Client: The target is a BlaI/MecI/CopY family transcriptional regulator from Bacteroidota: MEALTKTEEKVMQILWAIRKGFVKDVIDGMPDPKPPYNTISSLIRILEKKGFVGHRAYGKTHEYFPTVSKLAYRKFTFQSFLTNYFEGSPEKVVSFMVNEEKLSADEIQRIVELLDKEEKPPKKTGHAD

The starting design is a minibinder of 63 residues: MTLKEFFKMAADPEQSLEAKQLGARLESYMEQLGANAGDKKAVKKILAKSEKTHNKLSDILNQ

Co-folded model of the target and the binder:
Amino acid sequence: MEALTKTEEKVMQILWAIRKGFVKDVIDGMPDPKPPYNTISSLIRILEKKGFVGHRAYGKTHEYFPTVSKLAYRKFTFQSFLTNYFEGSPEKVVSFMVNEEKLSADEIQRIVELLDKEEKPPKKTGHAD
Amino acid sequence: MTLKEFFKMAADPEQSLEAKQLGARLESYMEQLGANAGDKKAVKKILAKSEKTHNKLSDILNQ
């Protein structure tokens, strides 16, 4: 799963709220001033490529819907947040998450890669800065 | 979004009081996780609170 940009996530927030819609429906959910049609259409195509959005054809127009749930994405972002926060002690986060069966194989692979990084002094500089 | 950017946005003077409080709470939970890392029951409890706080703050910051 890929992290979304702020604007990509805004589009997803609208799609999760409406469950399905056309580009116009997504635009209607945006704050004023409304973005141009082509801006939102391009973002939705990027989200399709990233595997977050699917479509159903209605003639020449597409109705879009999320293929990744809001819950699944929030779980991913929170796990990424913890991994980044505990860079100095990532083994403790991994151990807990594995013991609670909260990690997929892909997530375990990402954490293993993090544990192979250069060791840092862990105590007073545990932040990602 | 980087971790530094995430907390900086939550602490922005123009940010709502709710977002500032959630950011401060989340930071406190992260410190508590470090302090209680050997206590599985405490870590599980703090992680659940942290996830809820993180998700709510992320929704606010992405408006």
């Amino acid at each position: 799963m890929e992290a979304l940009t702020k604007t990509e996530e805004k589009v997803m927030q609208i799609l999760w709220a409406i469950r399905k819609g056309f580009v116009k429906d997504v635009i209607d959910g945006m704050p004023d001033p409304k973005p141009p049609y082509n801006t939102i259409s391009s973002l939705i195509r990027i989200l399709e490529k990233k595997g977050f959005v699917g479509h159903r054809a209605y003639g020449k127009t597409h109705e879009y819907f999320p293929t990744v749930s809001k819950l699944a994405y929030r779980k991913f972002t929170f796990q990424s947040f913890l991994t980044n926060y505990f860079e100095g002690s990532p083994e403790k986060v991994v151990s807990f998450m594995v013991n609670e069966e909260k990690l997929s194989a892909d997530e375990i692979q990402r954490i293993v890669e993090l544990l192979d990084k250069e060791e840092k002094p862990p105590k007073k500089t545990g932040h990602a800065d | 979004m980087t971790l530094k950017e995430f907390f900086k946005m939550a602490a922005d003077p123009e940010q709502s009081l709710e977002a500032k409080q959630l950011g401060a709470r989340l930071e406190s939970y992260m410190e508590q996780l470090g302090a209680n890392a050997g206590d599985k029951k405490a870590v599980k409890k703090i992680l659940a609170k942290s996830e809820k706080t993180h998700n709510k703050l992320s929704d606010i910051l992405n408006q």

What is the site like?

Consultant: It is helical, with a hydrophobic patch formed by the target's Phe78, Phe81, Leu82, Tyr85, Phe86 and Phe96. Alongside lie polar target residues, including Lys6, Glu9, Lys10, Gln13, Lys70 and Arg74. All structures and binding outcomes here are a model's predictions, and none is measured. Each variant is built on and compared with the reference, meaning the best design so far.

Client: What does L26R do, in the binder's second helix?

Consultant: Predicted affinity decreases. Leu26 rests against the target's Phe81, whereas the arginine variant has no reliable placement. A charged side chain is probably a poor substitute for leucine on this hydrophobic surface.

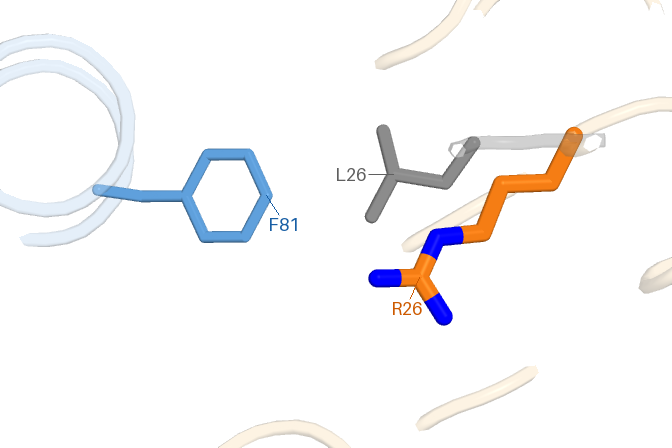
L26R overlaid on the reference pose near target Phe81, with the old side chain gray, the new one orange and target residues blue. Throughout, dashed lines are the polar contacts of just the one model drawn; the text goes by what most predictions agree on, which may be fewer bonds.

Client: And M30I, a turn further along?

Consultant: It is predicted to bind more weakly. Met30 reaches the target's Phe81, Leu82 and Tyr85, and the pose with isoleucine is uncertain. Flexible methionine may fit among them better than a shorter side chain that branches near the backbone.

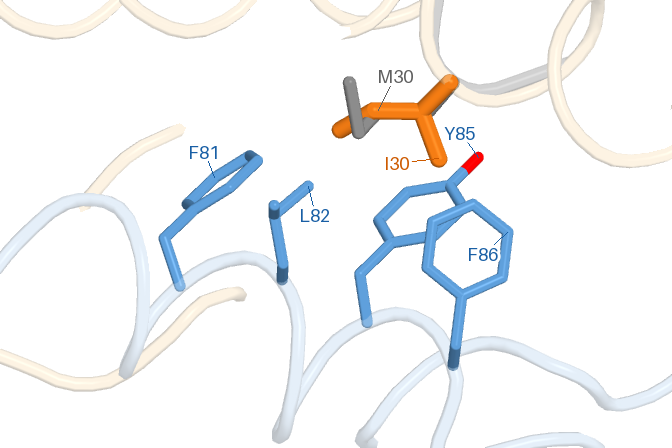
M30I overlaid on the reference pose, with target Phe81, Leu82, Tyr85 and Phe86.

Client: How does M30V+N55D fare?

Consultant: The pair is predicted to be harmful, and its contacts are unclear. Valine shortens the reach of Met30 into the hydrophobic patch. Asn55, in the third helix, touches the target's Arg74, which might be expected to welcome aspartate, but the two effects cannot be separated.

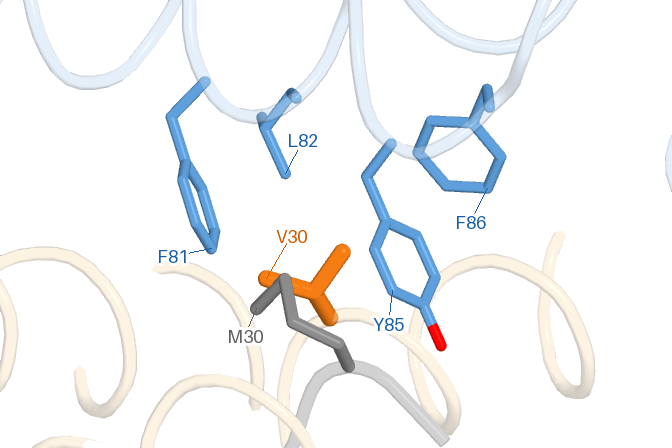
M30V beside target Phe81, Leu82, Tyr85 and Phe86.

Client: What about F6Y+H54S?

Consultant: By the model, it is less likely to bind. Phe6, in the first helix, meets the target's Phe81, while His54, in the third, lies against its Thr77, Phe78 and Phe81. The variant has no dependable pose. Either tyrosine's added hydroxyl or serine's lack of bulk could disturb that packing.

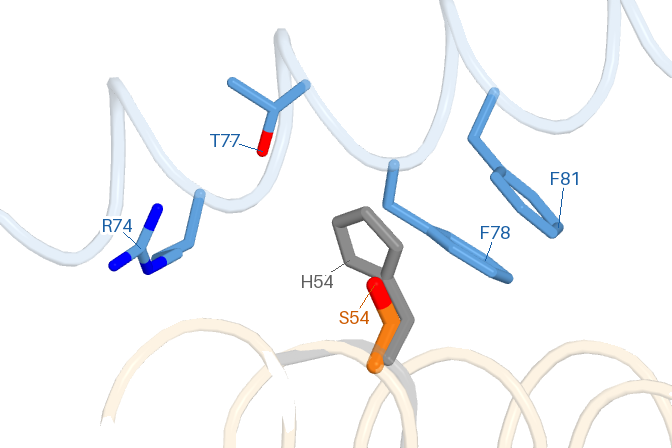
H54S overlaid on the reference pose, with target Arg74, Thr77, Phe78 and Phe81.

Client: What happens with N62F, near the end of the third helix?

Consultant: It is predicted to bind more tightly and becomes the reference. Asn62 hydrogen-bonds to the target's Glu9. Phenylalanine gives up that bond and lies against the target's Lys6 and Glu9 as the binder shifts. Charged side chains have hydrocarbon stems, and covering those may be worth more than the hydrogen bond.

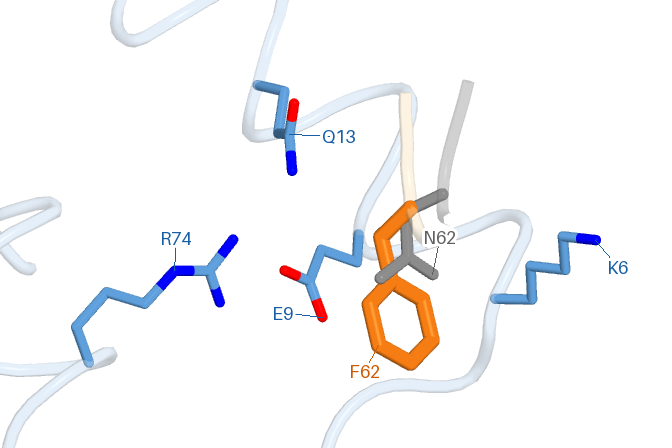
N62F with target Lys6, Glu9, Gln13 and Arg74.

Client: With Phe62 in place, how about M9W+N55E?

Consultant: Predicted affinity falls. In the reference, the binder's Met9, in the first helix, touches the target's Lys6, and Asn55 touches its Arg74. Neither replacement can be placed with confidence. Tryptophan may be too bulky, or glutamate badly positioned despite its complementary charge.

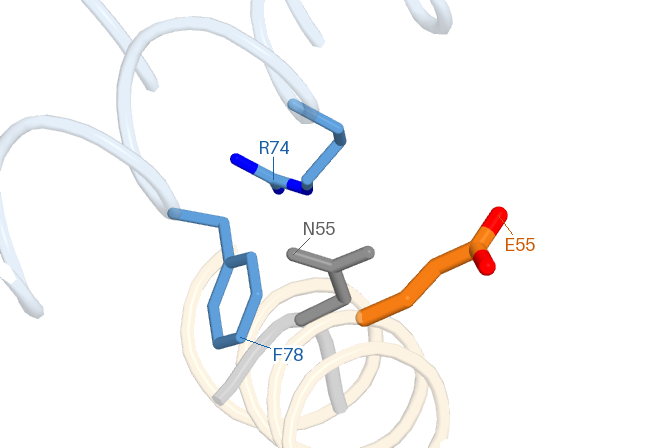
N55E beside target Arg74 and Phe78.

Client: And F6M+F62D?

Consultant: This variant is much less likely to bind, according to the model, and its pose is unresolved. It removes the binder's rings facing the target's Phe81 and its Lys6 and Glu9. Aspartate could also repel Glu9, though neither mutation can be blamed alone.

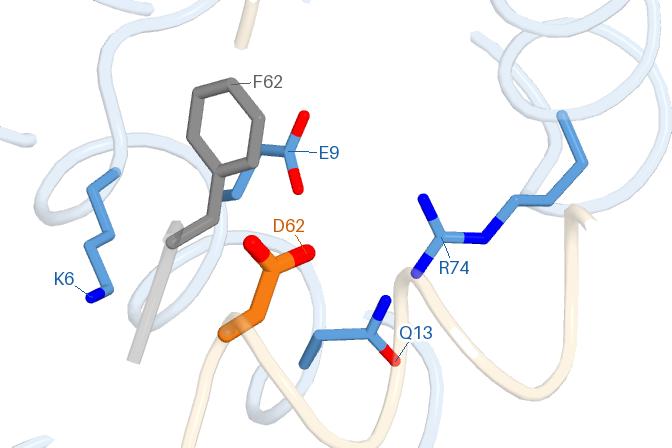
F62D with target Lys6, Glu9, Gln13 and Arg74.

Client: What comes of F6W+D39V?

Consultant: Predicted affinity drops sharply. Phe6 sits against the target's Phe81, and Asp39, in a binder loop, only grazes its Phe96. With no trustworthy pose for the variant, crowding by tryptophan and disruption of the loop are both only possibilities.

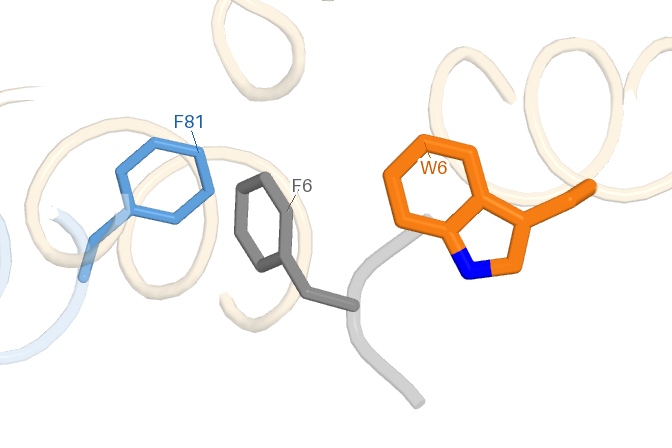
F6W overlaid on the reference pose near target Phe81.

Client: What about D39W by itself?

Consultant: It is predicted to be very harmful, and the binder's placement becomes uncertain. The faint contact between Asp39 and the target's Phe96 hardly explains that. Aspartate often stabilizes turns and helix starts, so its role may lie in the binder's own shape.

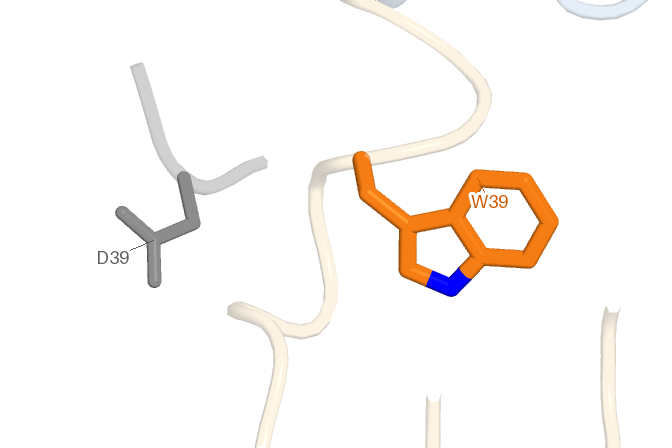
D39W overlaid on the reference pose, with no target residue near enough to be drawn.

Client: How does L61R do, in the third helix?

Consultant: It is predicted to bind far more weakly. Leu61 just brushes the target's Lys6, and where arginine would sit is unclear. Repulsion between positive charges is conceivable, but the contacts do not account for so large a loss.

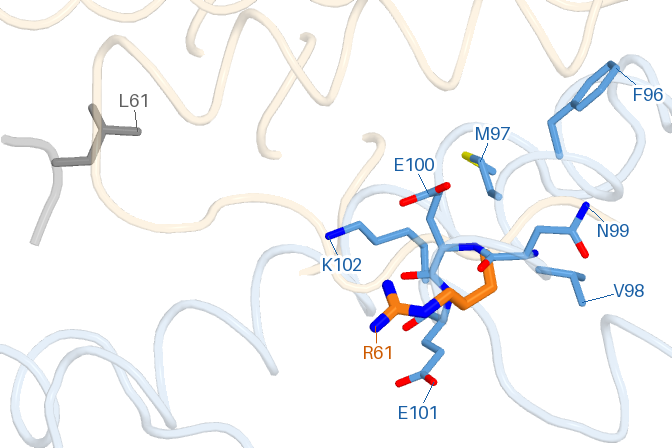
L61R overlaid on the reference pose, with the target stretch from Phe96 to Lys102.

Client: And F7L+F62V?

Consultant: Predicted affinity increases greatly, making this the reference. Phe7, in the first helix, lies against the target's Phe81 and Tyr85, while Leu7 has no consistent contact. Val62 meets the target's Glu9 and Lys10 in place of Lys6 and Glu9.

The binder also moves, bringing its Thr2 against the target's Asn84. Its Asp59 gains a hydrogen bond to the target's Gln13 but comes near the like charge of Glu9. Smaller side chains may let the helices settle better, though the credit belongs to the pair.

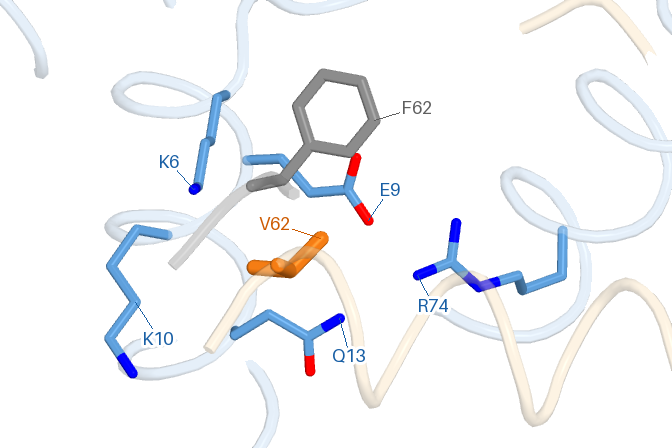
F62V with target Lys6, Glu9, Lys10, Gln13 and Arg74.

Client: From there, what does L3A+E14G do?

Consultant: It is predicted to be helpful, and both mutations join the reference. Ala3, in the first helix, keeps leucine's contacts with the target's Phe81 and Tyr85 and adds Asn84, to which its backbone hydrogen-bonds. Binder position 14, in a loop, has no stable contact either way.

As the pose adjusts, Leu7 reaches the target's Phe81 and Tyr85, and Asp59 moves clear of its Glu9. The binder's Thr2 leaves Asn84, and its Gln63 loses a hydrogen bond to the target's Lys10. Alanine plausibly allows a closer approach, but glycine may contribute through the loop.

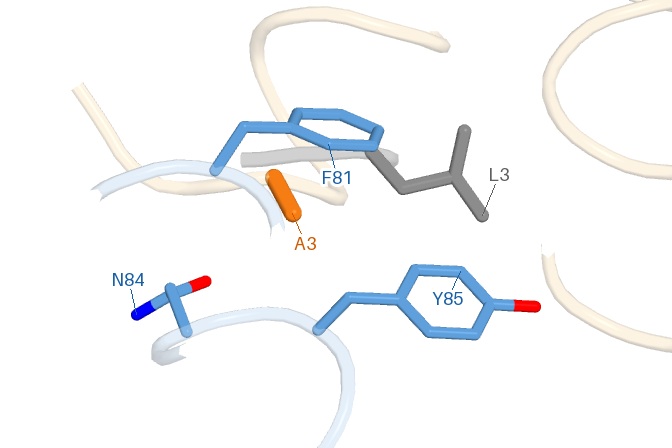
L3A beside target Phe81, Asn84 and Tyr85.

Client: What about L26E+G34A, both in the second helix?

Consultant: The model makes this variant less likely to bind. Glu26 still touches the target's Phe81. Gly34 skims the target's Phe86 and Lys92, whereas Ala34 meets its Glu91. Holding a carboxylate against an aromatic ring is a likely cost, although alanine's part is unknown.

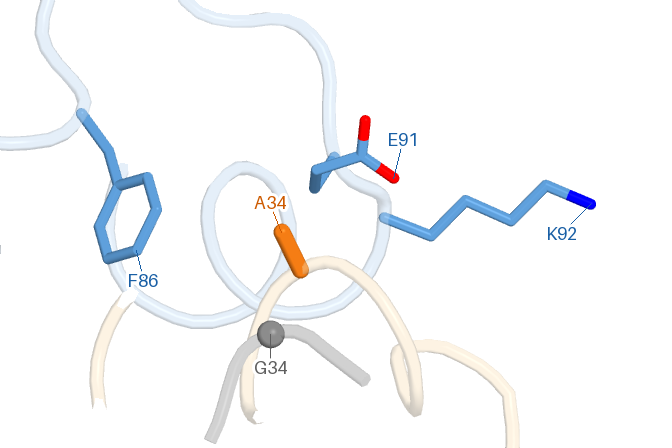
G34A with target Phe86, Glu91 and Lys92.

Client: And L26M+S58T?

Consultant: Weaker binding is predicted. Met26 keeps the contact with the target's Phe81, and Thr58, in the third helix, touches its Arg74 as serine does. The binder shifts, and its Leu61 backbone gains a hydrogen bond to the target's Lys6. These contacts leave the decline unexplained.

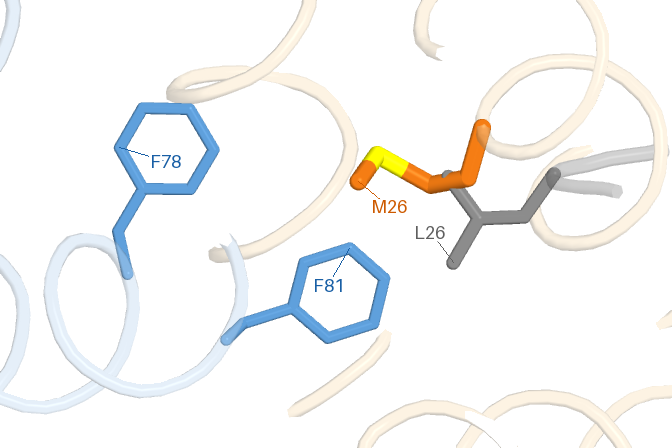
L26M beside target Phe78 and Phe81.

Client: How does H54L compare?

Consultant: Predicted affinity goes down. Leucine retains histidine's contacts with the target's Phe78 and Phe81 but loses Thr77, and in the altered pose the binder's Ser58 leaves the target's Arg74. Histidine's flat, partly polar ring may better suit this border between aromatic and polar surface.

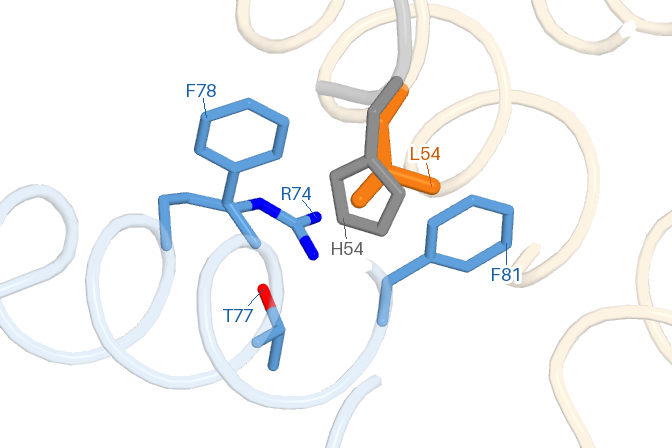
H54L with target Arg74, Thr77, Phe78 and Phe81.

Client: What if V62F puts phenylalanine back?

Consultant: It is predicted to be harmless, with no clear gain, so the reference keeps valine. Contact moves from the target's Glu9 and Lys10 back to Lys6 and Glu9. Either hydrophobic residue seems to serve, which hints that F7L matters in the gain from F7L+F62V, although the surrounding sequence now differs.

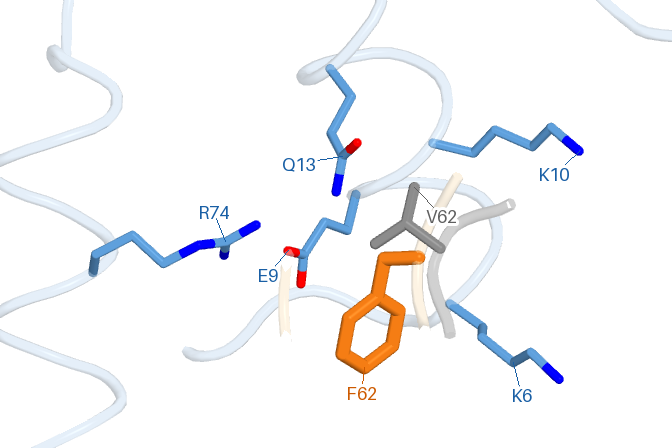
V62F with target Lys6, Glu9, Lys10, Gln13 and Arg74.

Client: What does S50Q do, in the third helix?

Consultant: It is predicted to bind much more weakly. Serine and glutamine both touch the target's Phe78, but the binder's Leu47 loses contact with the target's Leu82. The longer side chain may act as a wedge where the helices need to lie close.

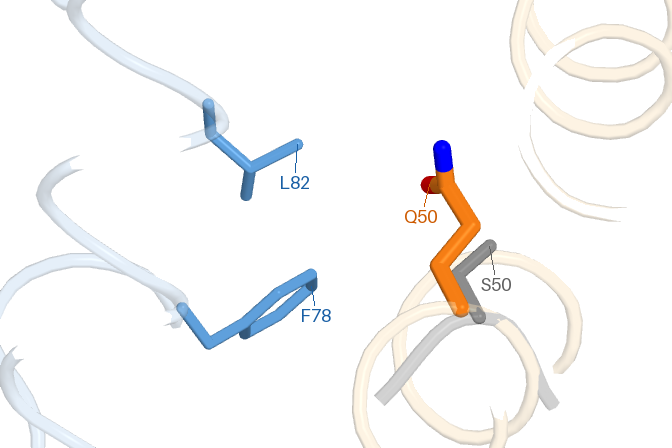
S50Q near target Phe78 and Leu82, with the reference binder overlaid on the new pose.

Client: And M30I on the present reference?

Consultant: It is predicted to be harmful here too. Both side chains contact the target's Phe81, Leu82, Tyr85 and Phe86, yet with isoleucine the binder shifts and its Leu47 parts from Leu82. This suggests that shape matters at position 30 as well as hydrophobicity.

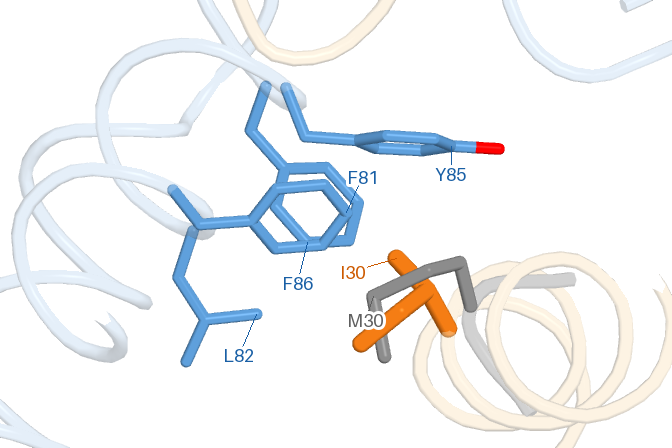
M30I near target Phe81, Leu82, Tyr85 and Phe86, with the reference binder overlaid on the new pose.

Client: Which design comes out best overall?

Consultant: The one carrying L3A+F7L+E14G+N62V. It is predicted to bind far more tightly than the start, and its interface is modelled with confidence. Its sequence is: MTAKEFLKMAADPGQSLEAKQLGARLESYMEQLGANAGDKKAVKKILAKSEKTHNKLSDILVQ

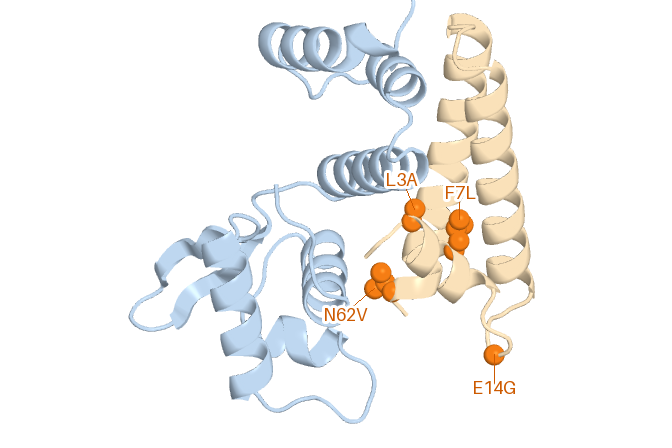
The whole final complex, with the target pale blue, the binder pale orange and side chains that differ from the start as orange spheres.

Client: So what does this target want from a binder?

Consultant: The predictions favor close hydrophobic packing around the target's Phe81, supplied by the binder's Ala3, Phe6, Leu7, Leu26, Met30 and His54. The binder's Leu33 covers the target's Phe86, and Leu47 spans its Phe78, Leu82 and Phe96. Among the residues compared, they prefer leucine at 26, unbranched methionine at 30, small serine at 50 and histidine at 54. Smaller side chains at 3 and 7 also appear favorable, though each comes with a second mutation.

At the polar edge, the favored design has Asp59 forming salt bridges with the target's Lys70 and Arg74 and a hydrogen bond with its Gln13, while the binder's Asn55 and Ser58 rest against Arg74. Position 62 does best with a hydrophobic residue, valine or phenylalanine.

The predictions argue against charge at 26, branching near the backbone at 30, extra length at 50, arginine at 61 and hydrophobic replacements for the loop's Asp39. Every variant that replaces Phe6 also fares worse, though none isolates it. Keeping the same target neighbors is not enough, because a new side chain can cost contacts elsewhere in the interface.